Fitting a helical minibinder to a phage tail lysozyme domain-containing protein

A surface built from beta strands and loops poses a mixed chemical problem. Its nonpolar side chains favor being covered, while its charged groups and exposed backbone need new partners for any water they lose. The target here is a phage tail lysozyme domain-containing protein from Alphaproteobacteria, possibly a single domain of it, and the binder is a 70-residue helical minibinder.

Target sequence: MNSYSISWTKEYNGISSSKKINLSDGGKLSHYENSGNWKDSLGNYGTQRCFGTIQINPYKKIEDWKLFCEGMDQDRNNFVLEYFRNTDMEAGTGSYIFIDGTGKWKKFIGTKCNYAITYLDNAMFNFDKCKNN

Starting binder sequence: NESSSGMTEEEWAEFMLEAGRRFQKQGALEHFLRSITGNKNIDLEEFQAFLNSDPSPKAVLARLRELARQ

The predicted pose of the binder on its target:
Amino acid sequence: MNSYSISWTKEYNGISSSKKINLSDGGKLSHYENSGNWKDSLGNYGTQRCFGTIQINPYKKIEDWKLFCEGMDQDRNNFVLEYFRNTDMEAGTGSYIFIDGTGKWKKFIGTKCNYAITYLDNAMFNFDKCKNN
Amino acid sequence: NESSSGMTEEEWAEFMLEAGRRFQKQGALEHFLRSITGNKNIDLEEFQAFLNSDPSPKAVLARLRELARQ
Repeated sequence: MNSYSISWTKEYNGISSSKKINLSDGGKLSHYENSGNWKDSLGNYGTQRCFGTIQINPYKKIEDWKLFCEGMDQDRNNFVLEYFRNTDMEAGTGSYIFIDGTGKWKKFIGTKCNYAITYLDNAMFNFDKCKNN
Repeated sequence: NESSSGMTEEEWAEFMLEAGRRFQKQGALEHFLRSITGNKNIDLEEFQAFLNSDPSPKAVLARLRELARQ
């Protein structure tokens, strides 16, 4: 019996930037931002901005990472996402959770999504898959 | 340690396969692989052949984890 939950997708594309501080031991502290436009498979579209910090140890591995995003849809309702670094992979994939929202997005609080992101220079291309249940 | 994603391994594997195929279709597979594995020495032709062999989601996730450790 196939009982897959209903899922939806989001594409979020835009421009990223970062500022880095090199540490004497070879590590780095980074402030990371991106912003851009998104649309999802539910018929919504809007803008989003993300910001956070990344700490990279002297062996080029991410040691700590915090990222939050604020999005706005076509009706000017907002949502807030908290990102999580997942696992033994680099920062280009992971998950996030809706932690706040107005209007229709209130029912999305707690919804979890996977993300995958790739870059062409500072342009970022992001694909998410979310599951409501 | 609590999973930061709240997703099961199966959900992760399915997502990785789907994302890989989407970026492959867009001609961005190499950038995607570098982004998630941190590995700059990936044999793209080999990975494309792997994807074209219709691998299971678990096999895709395992291969990506292997590349990330190199």

All structures and binding effects here are computed predictions, which only experiments could confirm. Each design is made from, and compared with, the best one so far, called the working design. Replacements are always in the binder. The starting sequence has no reliably predicted position on the target, so its residues cannot be assigned contacts.

The first design, F23L + F32Y, removes an aromatic ring from helix 1 and adds a hydroxyl to one in helix 2. It scores below the starting sequence. Its placement is also uncertain, and the two effects cannot be separated.

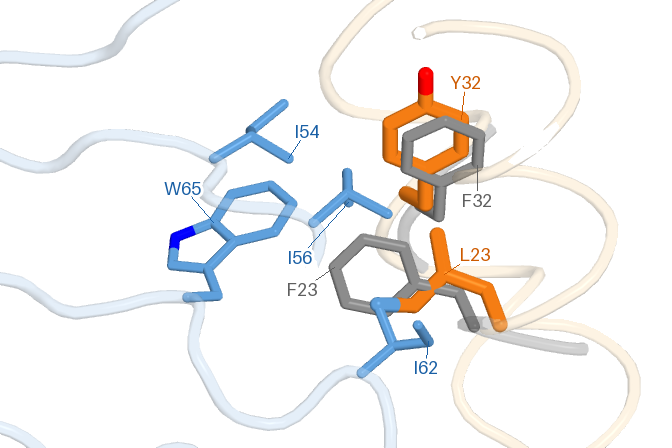
F23L + F32Y near target Ile54, Ile56, Ile62 and Trp65, with the old binder laid onto the new pose, old side chains in gray, new ones in orange and target residues in blue. These views use one predicted model apiece and draw its polar contacts as dashes; the text counts only contacts that most of the models share.

E18G removes an acidic side chain from helix 1. The result scores lower and still lacks a dependable pose. Glycine's flexibility may destabilize the helix.

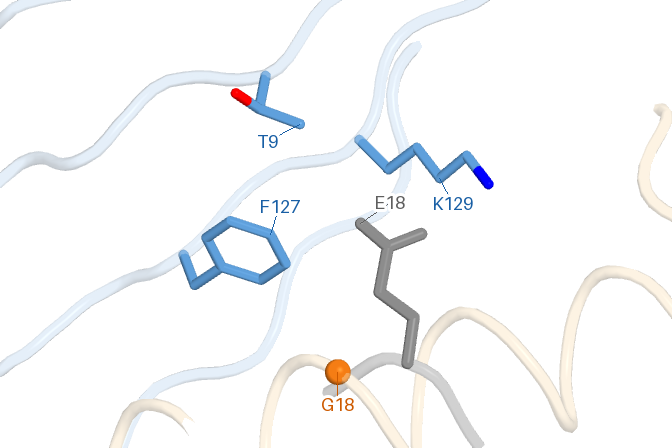
E18G with target Thr9, Phe127 and Lys129.

F15S + R65V puts a small polar residue in helix 1 and removes a positive charge from helix 4. This pair scores below the working design, with no trustworthy contacts to explain why.

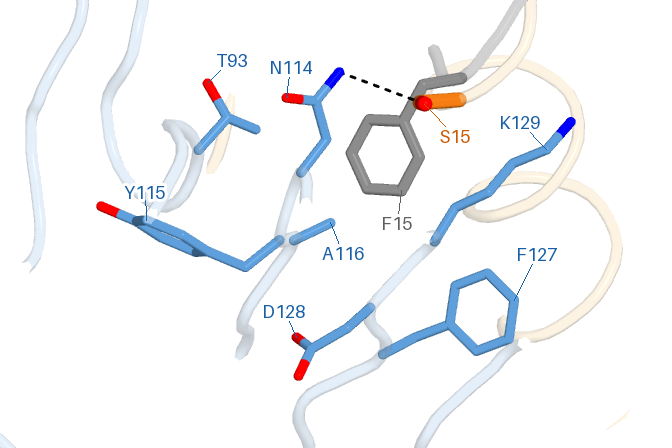
F15S with target Asn114, Tyr115, Ala116 and Phe127.

W12H exchanges a large ring in helix 1 for a smaller, more polar one. It scores about level with the working design and is not kept. The pose remains unresolved.

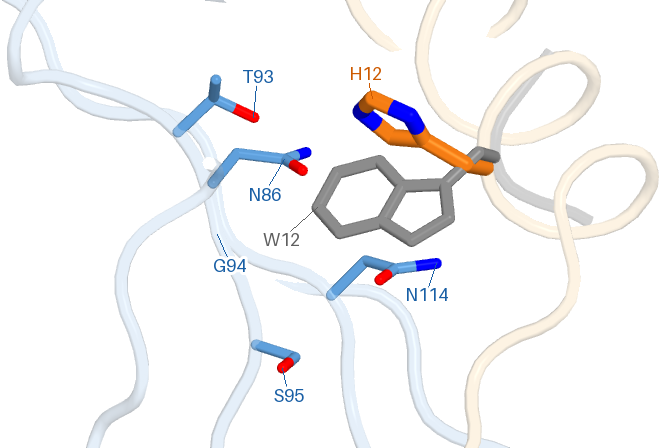
W12H with target Asn86, Thr93 and Asn114.

F23Y adds only a hydroxyl to the binder's Phe23. The design scores lower. A hydroxyl can be costly to bury, but the placement is too uncertain to test that explanation.

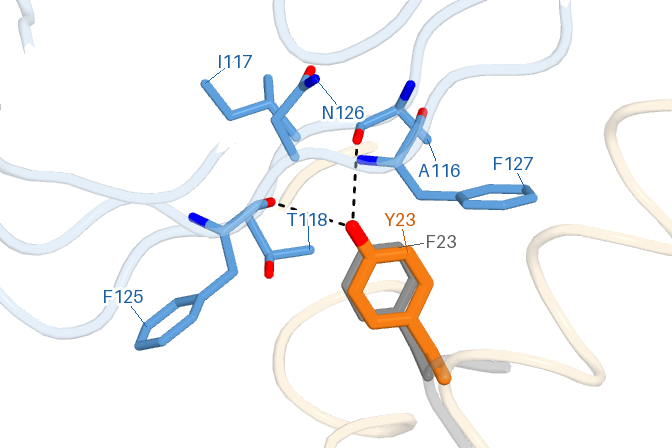
F23Y with target Ala116, Thr118, Phe125 and Phe127.

F15Y + R69K preserves an aromatic ring in helix 1 and a positive charge in helix 4. Together they score below the working design, again without a settled pose.

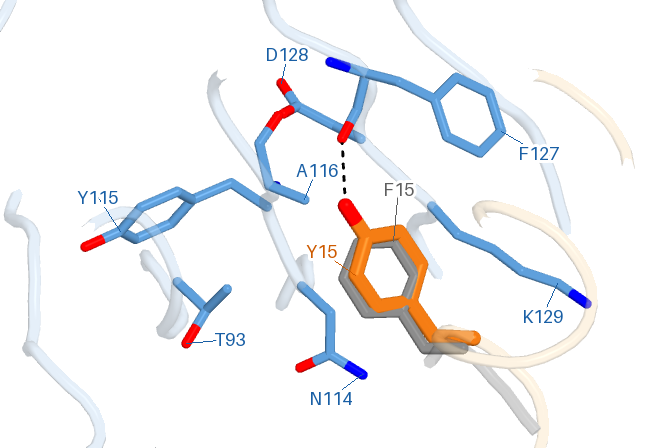
F15Y with target Asn114, Tyr115, Ala116 and Phe127.

F23V + R65K shrinks a hydrophobic side chain and trades one basic residue for another. It scores lower, and the model offers no credible interface to interpret.

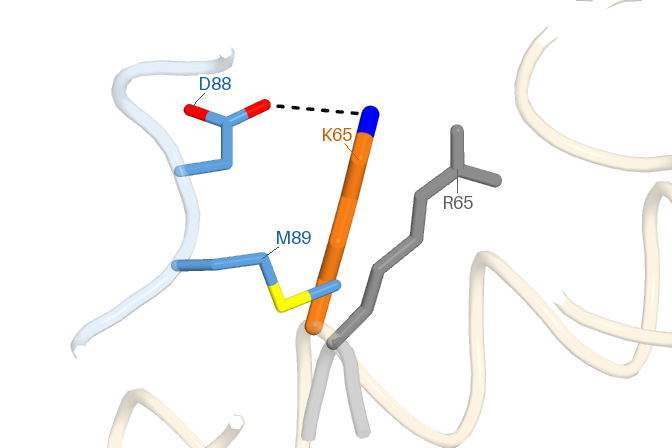
R65K with target Asp88 and Met89.

F15I + I36P introduces a branched side chain in helix 1 and a proline in helix 2. The combination scores below the working design and remains unplaced. Proline could disturb the helix, although either replacement may be responsible.

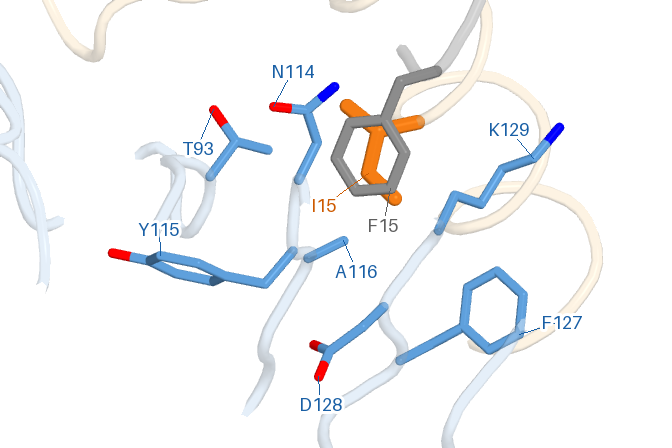
F15I with target Asn114, Tyr115, Ala116 and Phe127.

A28L lengthens a small nonpolar side chain in helix 2. It scores far above the starting sequence and becomes the working design. A defined pose now emerges, with Leu28 against target Thr118 and Phe125. Leucine probably covers a nonpolar patch beyond alanine's reach, helping the binder settle into one orientation.

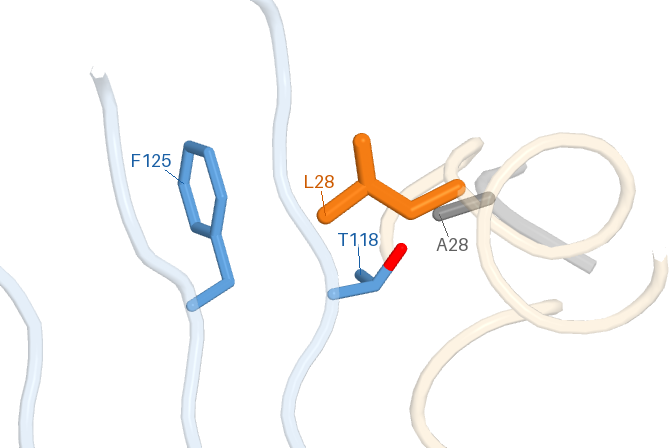
A28L with target Thr118 and Phe125.

Next comes R22H + A68M. Binder Arg22 lies against target Glu11 and Phe127 and forms a salt bridge with the glutamate, while Ala68 in helix 4 has no lasting contact. The pair scores above the working design, and both are carried forward. His22 keeps the same neighbors without the salt bridge, and Met68 reaches target Met89. Contact between the flexible, nonpolar methionines is a plausible benefit, but neither replacement is tested alone.

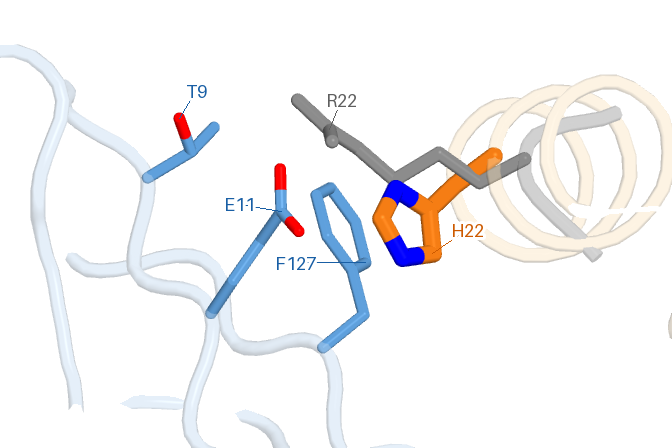
R22H with target Thr9, Glu11 and Phe127.

F23M + H31D alters the same region from two helices. Binder Phe23 covers target Ala116, Thr118, Phe125 and Phe127, while His31 touches Leu120 and hydrogen-bonds through its backbone to Thr118. The design scores about the same and is set aside. Met23 retains only Thr118, Asp31 merely grazes the target, and Leu28 loses Thr118. A new hydrogen bond from binder Ser35 to the backbone of target Tyr119 may offset these losses.

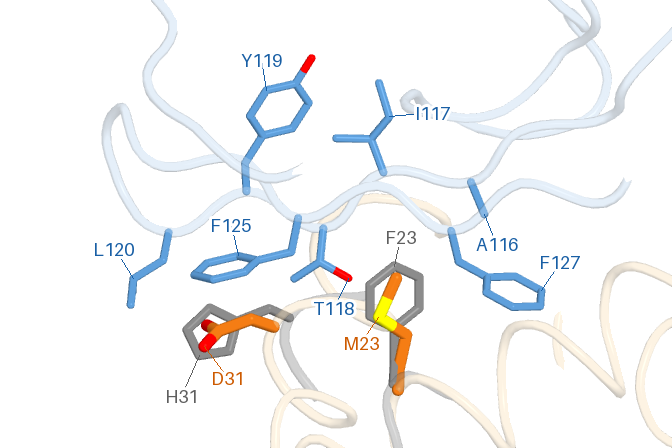
F23M + H31D with target Ala116, Thr118, Leu120, Phe125 and Phe127.

In F15E + L64Y, both original residues make contact. Binder Phe15 spreads over target Asn114, Tyr115, Ala116, Phe127 and Lys129, and Leu64 rests against Met89. This design scores far below the working design. Glu15 hydrogen-bonds to the backbone of Ala116 and Lys129 but loses Phe127, and Tyr64 leaves Met89. Binder Glu11 switches its salt bridge from target Lys131 to Lys112, and binder Ile36 loses its backbone hydrogen bond to target Glu90. The new polar contacts apparently cannot make up for the lost packing and rearrangement.

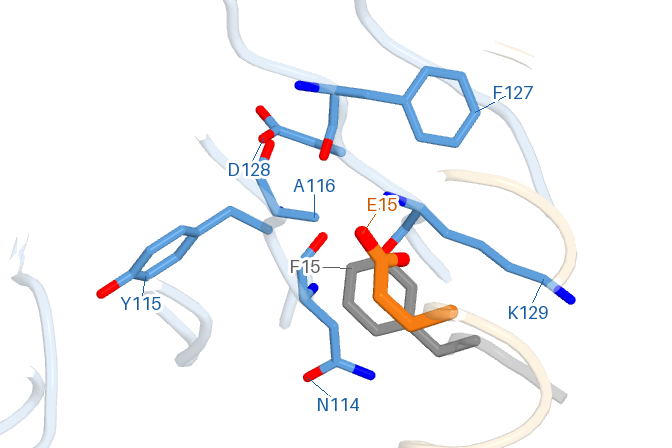
F15E with target Asn114, Tyr115, Ala116, Phe127 and Lys129.

S5P changes a residue in the binder's N-terminal loop whose backbone hydrogen-bonds to target Lys112. It scores level with the working design and is not adopted. Pro5 preserves the bond, suggesting that the serine side chain matters little here.

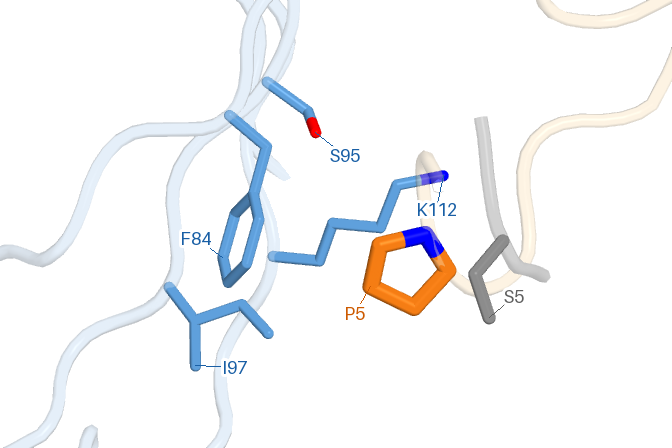
S5P with target Ser95, Ile97 and Lys112.

E2F + H31E replaces Glu2, a loop residue with no persistent contact, and His31, the neighbor of target Thr118 and Leu120. The pair scores higher and becomes the working design. Phe2 lies against target Asp88, while Glu31 keeps the backbone bond to Thr118 and gives up Leu120. Covering more surface, or removing a negative charge that could repel Asp88, might help, though the credit cannot be divided between the replacements.

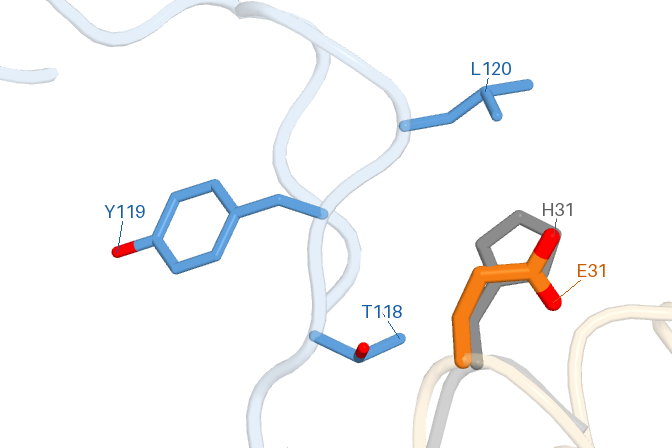
H31E with target Thr118, Tyr119 and Leu120.

A19F enlarges a helix 1 residue that only brushes target Ala116 and Phe127. The result scores far below the working design. Phe19 reaches target Asn114, Tyr115, Ala116 and Phe127, but binder Phe15 loses Tyr115, Ala116 and Phe127. The residues sit one helical turn apart, and the added bulk appears to crowd out a ring that already fits.

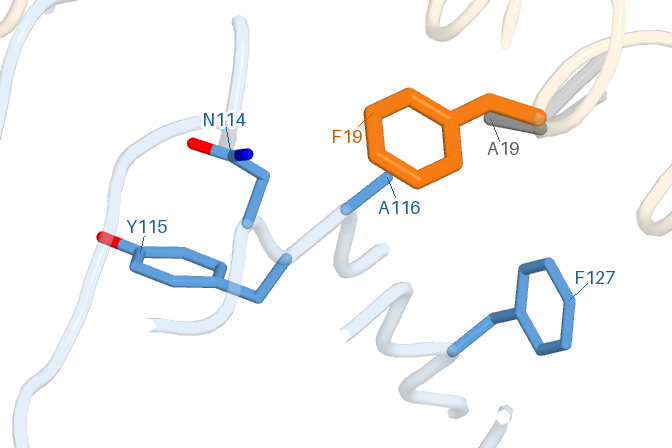
A19F with target Asn114, Tyr115, Ala116 and Phe127.

S5P + M16L changes the serine bonded to target Lys112 and a methionine nestled against target Met89 and Thr93. It scores lower. Pro5 and Leu16 make only glancing contact with those partners, and binder Phe23 shifts from target Ile117 toward Phe127. Loosening both places may be the cost, since S5P alone was neutral in the previous working design.

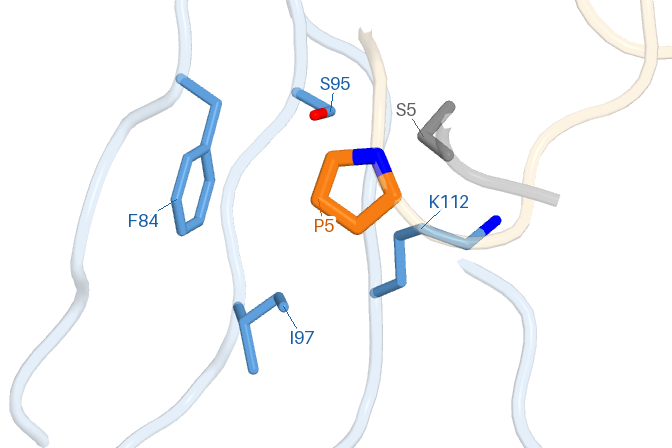
S5P with target Ser95, Ile97 and Lys112.

W12L + E30K pairs a smaller side chain with a charge reversal. Binder Trp12 contacts target Asn86 and Thr93 and hydrogen-bonds to Asp88, whereas Glu30 has no steady partner. The design scores below the working design. Leu12 just skims Asn86, Lys30 finds no partner, and the salt bridge from binder Glu11 to target Lys131 disappears. Losing tryptophan's broad ring and hydrogen-bond donor is a likely cause, though it is not isolated, and histidine made little difference here before a pose was established.

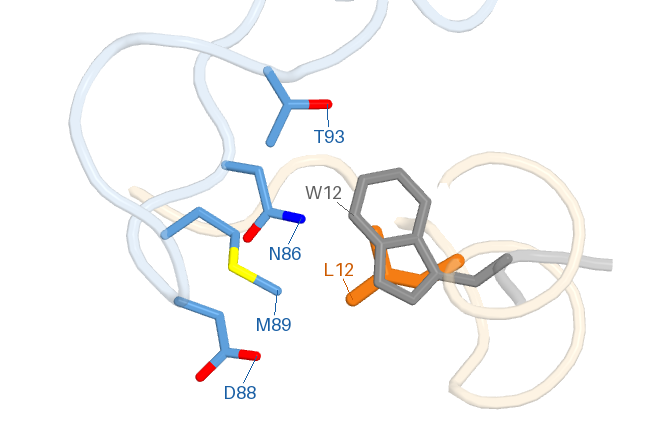
W12L with target Asn86, Asp88, Met89 and Thr93.

M16L + G20A again replaces the methionine beside target Met89 and Thr93, along with a helix 1 glycine that makes no regular contact. It scores on a par with the working design and is not retained. Leu16 again has little contact, and Ala20 stays clear of the target. Either the methionine's packing is dispensable or alanine compensates by favoring the helix.

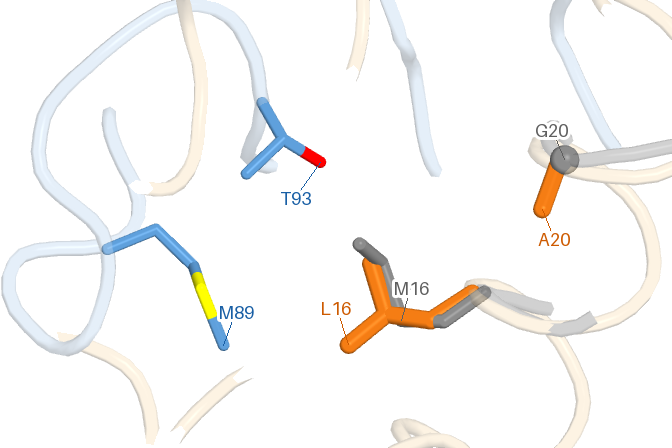
M16L + G20A with target Met89 and Thr93.

A19I + R65H changes the alanine close to target Ala116 and Phe127 and an arginine that forms a salt bridge with target Asp88. The pair scores far below the working design. Ile19 presses against Ala116, His65 loses contact, and binder Met16 and Phe23 lose target Met89 and Ile117, respectively. Crowding at position 19 would agree with A19F, but the broken salt bridge may contribute too.

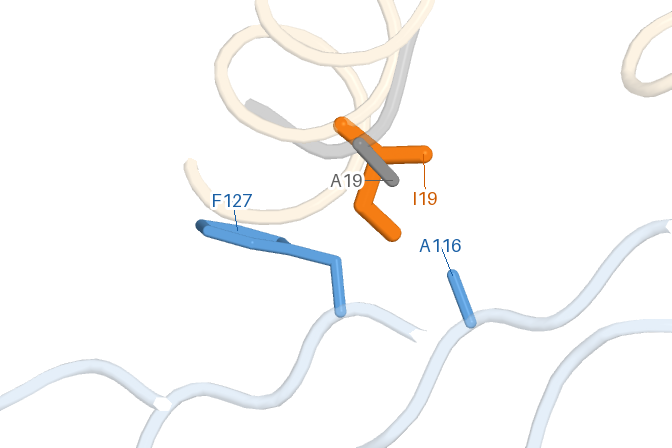
A19I with target Ala116 and Phe127.

The best design is therefore E2F + R22H + A28L + H31E + A68M. It scores far above the start, and its interface is predicted with confidence.

Final binder sequence: NFSSSGMTEEEWAEFMLEAGRHFQKQGLLEEFLRSITGNKNIDLEEFQAFLNSDPSPKAVLARLRELMRQ

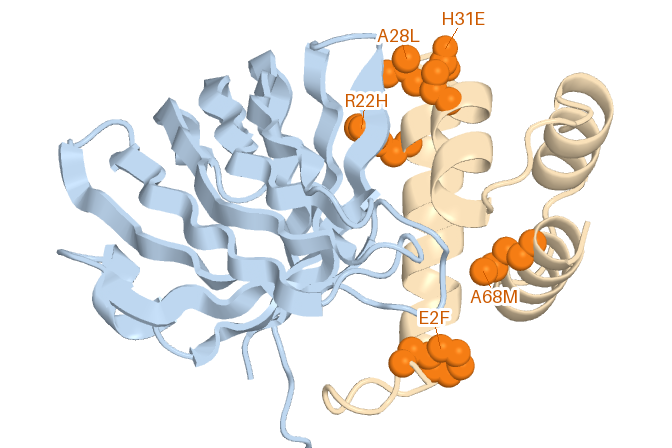
The whole final complex, with the target in pale blue, the binder in pale orange and side chains that differ from the start as orange spheres.

The predictions favor a binder that lays nonpolar side chains across the target strands spanning Asn114 to Thr118 and Phe125 to Lys129. Binder Phe15 and Phe23 supply broad aromatic surfaces, Phe32 adds to them, and leucine at position 28 has the clearest individual support. Position 19 appears to need a small residue. Around the neighboring target loop, binder Met16, Ile36, Leu64 and Met68 gather at Met89, while Trp12 and Arg65 give Asp88 a hydrogen-bond donor and a positive charge.

The modelled interface also pairs binder Glu11 and Glu18 with target Lys131 and Lys129, and uses backbone hydrogen bonds from binder positions 5, 31, 32 and 36. Phe2, His22, Glu31 and Met68 are favored only in the pairs tested. The predictions argue against bulk at position 19, glycine at 18 and tyrosine at 23. Less directly, they discourage replacing Phe15 or giving up the polar partners of target Asp88. Added contact seems most useful where it covers open target surface without displacing a neighbor.